A leucine on one of the target's helices is the hub of this site, touched by all four helices of the starting minibinder. The target is a zinc-finger domain-containing protein from Intrasporangiaceae, and the binder has 85 residues. Every structure here, and every gain, loss or tie, is a computational estimate rather than a measurement.

Target sequence: MNTSARQPIPPRAVEALLLDTTPFLSCEECFERLDTHVEALLAGSDTDPAMSRHLDGCAACADEAAALRQLVEEDTQGA

Starting binder: SLRLYWQELAREIRRLFEFFFERVKREYGADSEVAKKFEKAMNIKMSQIENGNIDLAMLEQNYSILKELYEQGGFDTFVDVIKRQ

The predicted pose of the binder on its target:
């Protein structure tokens, strides 16, 4: 049976490949600012466009942002 | 070594970009607008890599995307995105 069918690569992945990430923000810088960025997103506050651009182009950092969001939400809910 | 791995990824990325660029030139003409846009996008990305304005994680992601495009026959998707640049 067809259990290994791959999905076509989405245009958004190709857009990330071609995204001009100038001015350059490194993955290290992104990680250093990630908690501030996630808290701003959750609060609906202004965010740094360089962080948003990096996260649009870097799946690893975007995955970390999602994981951090879950941790922040658990902290604010947990006692 | 990490430097050799980086260099291998950069070479593979260039090779894949050039593979798609040659197909763009064959199918659309070397002086077509899409061929010009493709060449510009390729040169910008390769310059970012050569200048070190890219992290290893991003380099690996770029390679993975190009390799997947090659393996899945994603040329038309690639061209469509280029046309929107």
């Amino acid at each position: 049976m067809n259990t290994s069918a791959r999905q076509p690569i989405p245009p958004r992945a190709v857009e990330a490949l071609l995204l001009d990430t100038t001015p350059f923000l490194s993955c290290e810088e992104c990680f250093e600012r990630l908690d501030t960025h996630v808290e701003a997103l959750l609060a609906g506050s202004d965010t740094d466009p360089a962080m948003s651009r990096h996260l649009d182009g870097c799946a690893a950092c975007a995955d970390e942002a999602a994981a951090l969001r879950q941790l922040v939400e658990e902290d604010t809910q947990g006692a | 070594s990490l430097r050799l791995y980086w260099q291998e990824l950069a070479r593979e990325i260039r090779r894949l970009f050039e593979f798609f660029f040659e197909r763009v030139k064959r199918e659309y003409g070397a002086d077509s607008e899409v061929a010009k846009k493709f060449e510009k996008a390729m040169n910008i990305k390769m310059s970012q890599i050569e200048n070190g304005n890219i992290d290893l994680a991003m380099l690996e992601q770029n390679y993975s995307i190009l390799k997947e495009l090659y393996e899945q026959g994603g040329f038309d998707t690639f061209v469509d995105v280029i046309k929107r640049q």

That leucine is the target's L17. Each mutant is built on and compared with the baseline, the best design so far.

## Mutant 1: N53I+Q61T+Q72F

First comes N53I+Q61T+Q72F, which is predicted to hurt binding. In the baseline, loop residue N53 rests on the target's F24, while Q61 and Q72 hydrogen-bond to target backbone at G57/A59 and Q7/I9. The mutant cannot be placed reliably. Losing those polar anchors may be why, but no mutation is isolated.

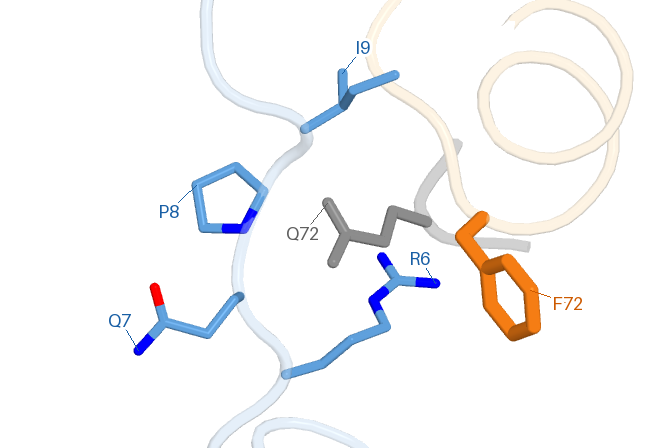
Q72F beside target R6, Q7, P8 and I9, with the old side chain gray, the new one orange and target residues blue. Dashes in these pictures mark polar contacts in a single prediction; only those that persist from model to model count as bonds in the text.

## Mutant 2: Q61T

With Q61T alone, the binder is expected to bind less tightly. Its position is again uncertain. Threonine is probably too short to reach from helix 3 to the backbone of target G57 and A59.

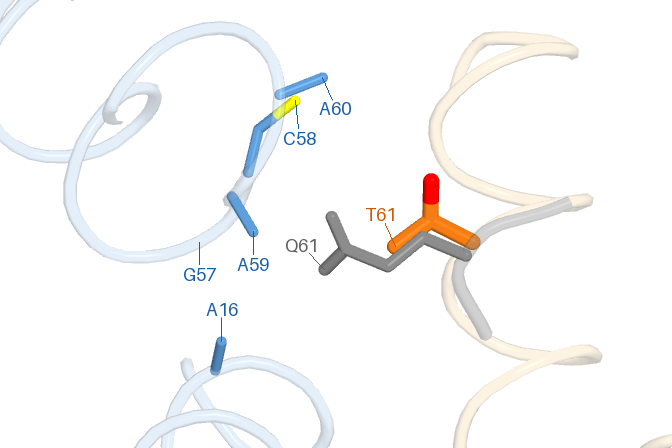
Q61T near target G57, C58, A59 and A60.

## Mutant 3: N53E+A57I+L69M

Predicted binding after N53E+A57I+L69M is improved. On helix 3, I57 packs against the target's C27, which alanine only grazed, and M69 keeps target I9 but lets go of V14. E53 trades target F24 for T22. The added nonpolar contact may help, though the credit cannot be divided. All three mutations enter the baseline.

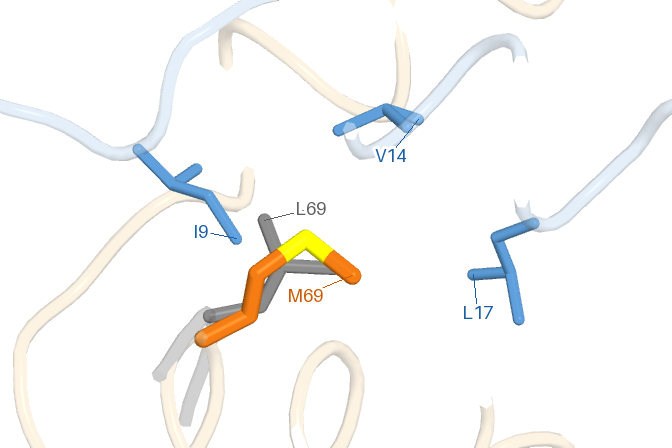
L69M with target I9, V14 and L17.

## Mutant 4: E53Y+Q61K

The E53Y+Q61K mutant is predicted to bind far more weakly than the baseline. E53 lay against target T22, and Q61 bonded to the backbone of target A59 and A60; now no dependable arrangement emerges. Lysine may substitute poorly for glutamine's neutral amide, but the bulky tyrosine could also be responsible.

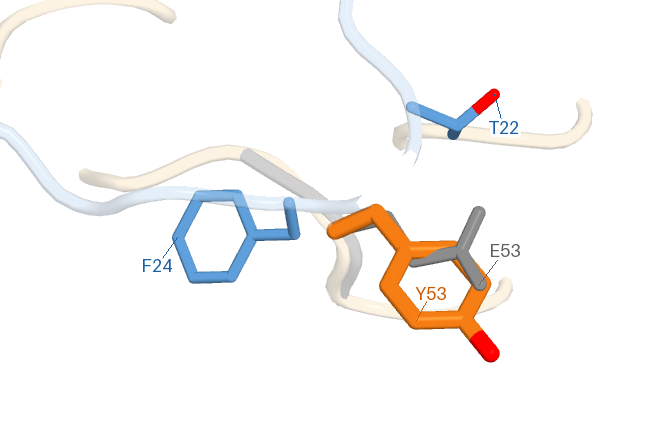
E53Y, laid onto the earlier design's pose, with target T22 and F24.

## Mutant 5: K45W+I54F+R84Y

Assessed by prediction, K45W+I54F+R84Y underperforms the baseline. K45, on helix 2, donated hydrogen bonds to the backbone of target L17 and L19; R84, on helix 4, paired with target E15; I54 merely brushed target F24. The mutant's placement is unresolved, plausibly because aromatic rings cannot replace those charged groups.

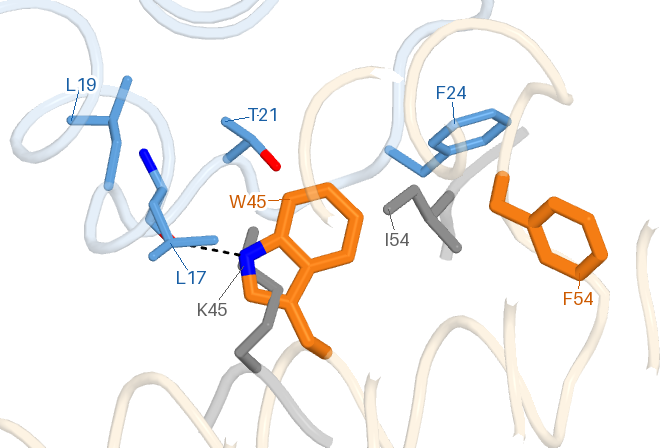
K45W and I54F near target L17, L19, T21 and F24.

## Mutant 6: F21Y

Next is F21Y, which is predicted to leave binding about the same. Neither ring at this helix 1 position makes lasting contact with the target, so the added hydroxyl apparently has little to offer. The baseline keeps F21.

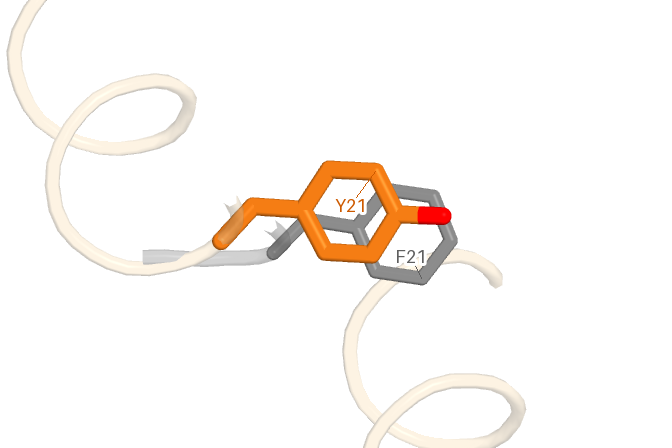
F21Y, with no target residue close enough to draw.

## Mutant 7: A41K+F78L

With A41K+F78L, the binder is expected to bind more tightly. K41, on helix 2, packs on the target's L18, presumably through its hydrocarbon stem, where alanine hardly reached. L78, on helix 4, retains target V14 and L18 but gives up L17. Elsewhere, the binder's Q48 switches its hydrogen bond from target D20 to T21. Either mutation could drive the gain, and both are kept.

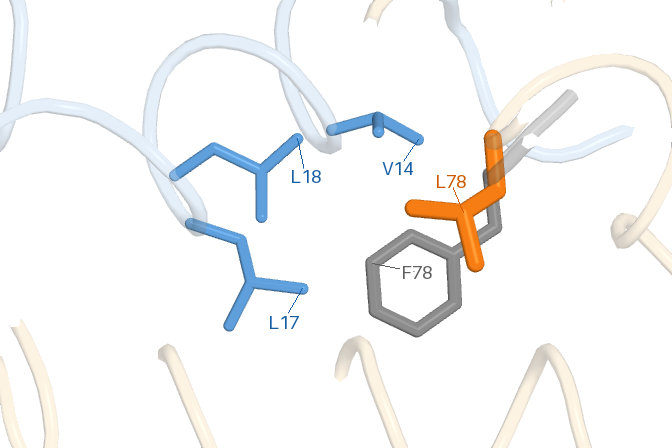
F78L against target V14, L17 and L18.

## Mutant 8: K45L+R84K

Computed binding after K45L+R84K is reduced. Leucine has no side-chain donor for the backbone of target L17 and L19, and only skims L17. K84 keeps the positive charge yet loses the salt bridge to target E15, perhaps for want of arginine's reach. Either loss could account for the decline.

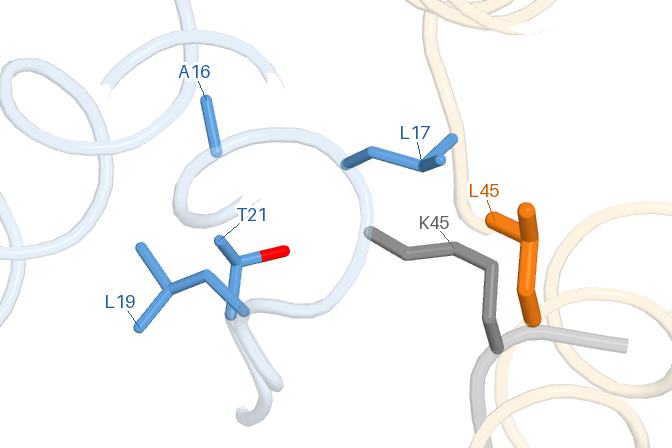
K45L near target A16, L17, L19 and T21.

## Mutant 9: Q85E

The Q85E mutant shows modelled binding on par with the baseline. The binder's last residue goes from a marginal contact with target E15 to none that persists, so there seems little to lose. Q85 stays.

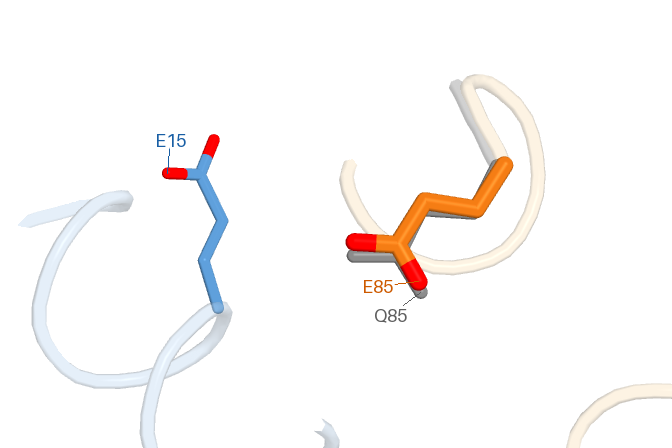
Q85E beside target E15.

## Mutant 10: I57T+I82F

In the calculations, I57T+I82F falls far short of the baseline. I57, by now packed on the target's A60, becomes a smaller, polar threonine that scarcely meets it. F82 gains packing on target L18, yet that is evidently not enough. Lost nonpolar cover at 57 or crowding at 82 may be the cause.

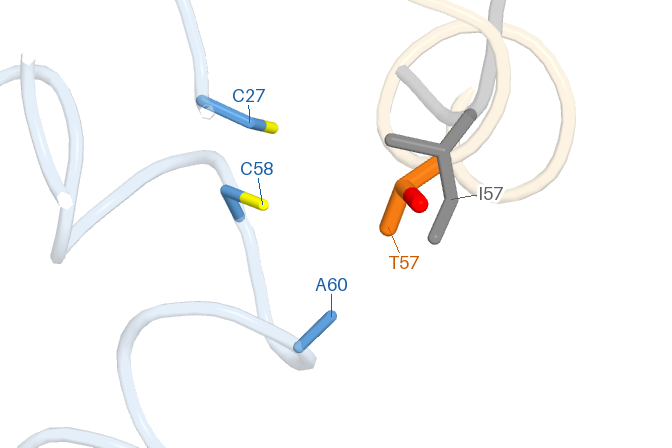
I57T with target C27, C58 and A60.

## Mutant 11: Q48H+T77F+V81F

Now consider Q48H+T77F+V81F, predicted to hurt binding badly. Q48 bonded to target T21, while on helix 4, T77 met target P11 and V81 fitted against P11, V14 and E15. No trustworthy complex is obtained. Phenylalanines may overfill this close fit, though the histidine cannot be cleared.

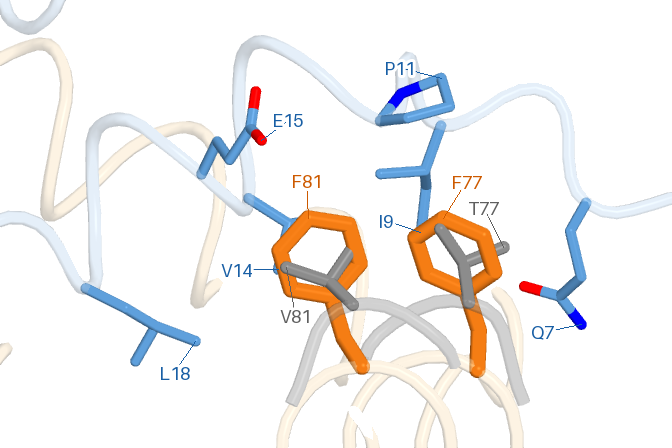
V81F and T77F near target P11, V14, E15 and L18.

## Mutant 12: Q48N

With Q48N, the binder is expected to bind far more tightly. Glutamine hydrogen-bonded to target T21 and leaned on T22. Asparagine, one methylene shorter, bonds to both D20 and T21, including T21's backbone. The binder's E53 also gains a bond from its own backbone to T21, and K45 packs on target L18. The shorter amide seems to let the end of helix 2 settle against this target loop. N48 joins the baseline.

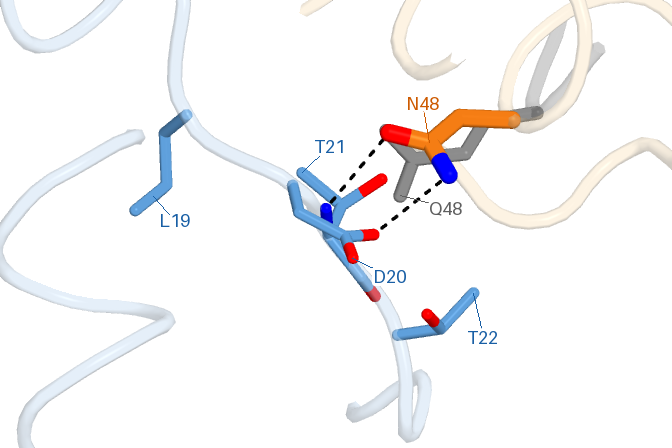
Q48N with target L19, D20, T21 and T22.

## Mutant 13: D55A

Modelled binding after D55A is sharply reduced. This loop aspartate lay against target F24, S26 and C27 and hydrogen-bonded to C27's backbone, probably accepting from its NH. Alanine makes only glancing contact. The binder's N48 also loses its bonds to target T21, suggesting that D55 steadies the neighbouring interface too.

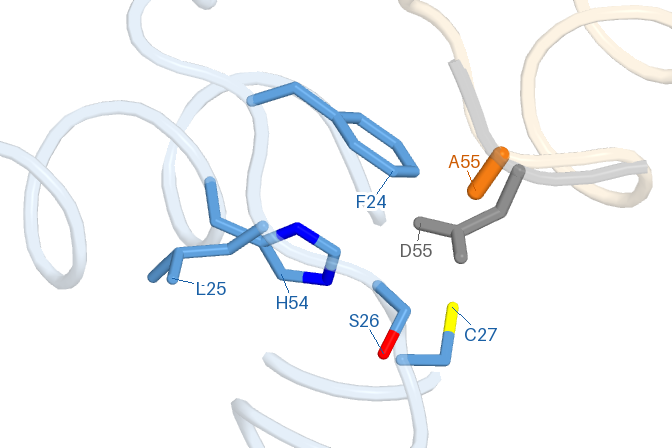
D55A with target F24, S26 and C27.

## Mutant 14: I82F+R84P

The I82F+R84P mutant is predicted to bind more weakly than the baseline. F82 packs on target L18, as isoleucine already does here. Proline forfeits the salt bridge to target E15 and may distort helix 4, where V81 slips off target P11. Neither effect is tested alone.

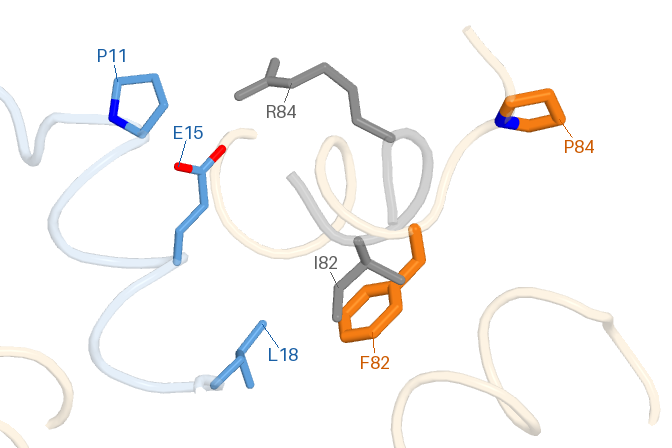
I82F and R84P near target P11, E15 and L18.

## Mutant 15: M58A+R84Y

M58A+R84Y is computed to trail the baseline by a wide margin. Alanine abandons methionine's packing on target G57 and C58, and tyrosine drops the pairing with target E15. The binder's Q61 also loses its bonds to the target backbone, so M58 may help seat helix 3, though the mutations share the blame.

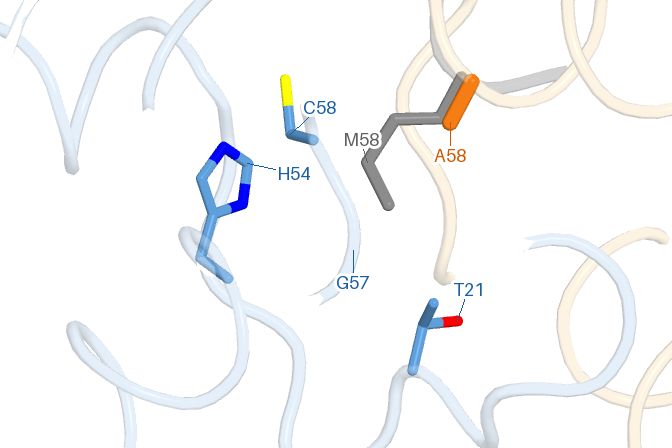
M58A with target T21, H54, G57 and C58.

## Mutant 16: W6Y+N62Q+I65V

Take W6Y+N62Q+I65V, which is predicted to weaken binding greatly. Position 6 stays clear of the target, and Q62 touches target L17 as asparagine did. V65 keeps target A13 but loses isoleucine's contacts with I9 and L17. Thinner packing on helix 3 is the most visible explanation, although the other mutations may contribute.

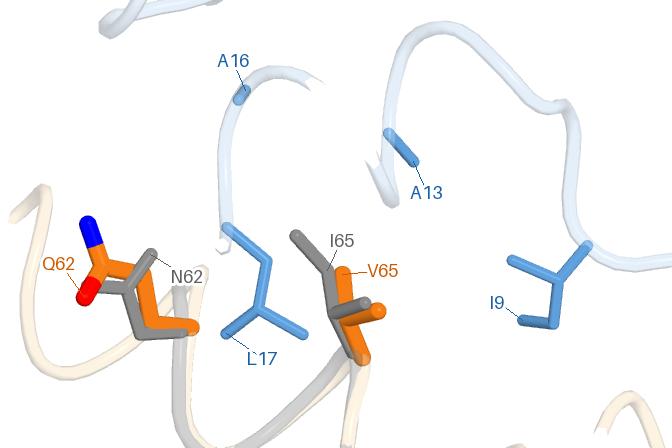
I65V and N62Q with target I9, A13, A16 and L17.

## The resulting design

The best design is mutant 12, carrying A41K+Q48N+N53E+A57I+L69M+F78L. It is predicted to bind far better than the start, with a confidently modelled interface.

Final binder: SLRLYWQELAREIRRLFEFFFERVKREYGADSEVAKKFEKKMNIKMSNIENGEIDLIMLEQNYSILKEMYEQGGFDTLVDVIKRQ

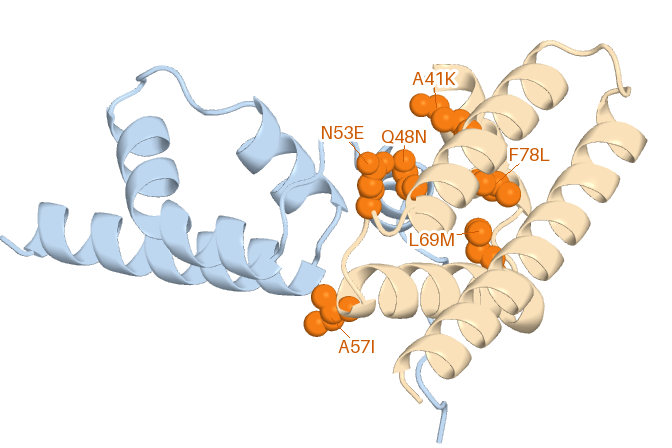
The whole final complex, with the target pale blue, the binder pale orange and side chains that differ from the start as orange spheres.

## What this target wants

The predictions favor a nonpolar centre bordered by polar groups of the right length. Binder F17, N62, I65 and L66 surround target L17; K41, K45 and I82 cover L18; and compact T77 and V81 meet P11.

The clearest preferences come from single mutations: a short amide at 48 for target D20 and T21, aspartate at 55 for the backbone of C27, and glutamine at 61 for the backbone around G57 and A59. Combined mutations suggest, less firmly, keeping lysine at 45 for the backbone of target L17 and L19, arginine at 84 for E15, and full-sized nonpolar side chains at 57, 58 and 65.

The predictions argue against trimming those side chains or swapping the polar anchors for hydrophobic ones. Every mutant that introduces a new aromatic ring at the interface fares worse, although always alongside other mutations, while the changes tried at peripheral positions 21 and 85 make little difference.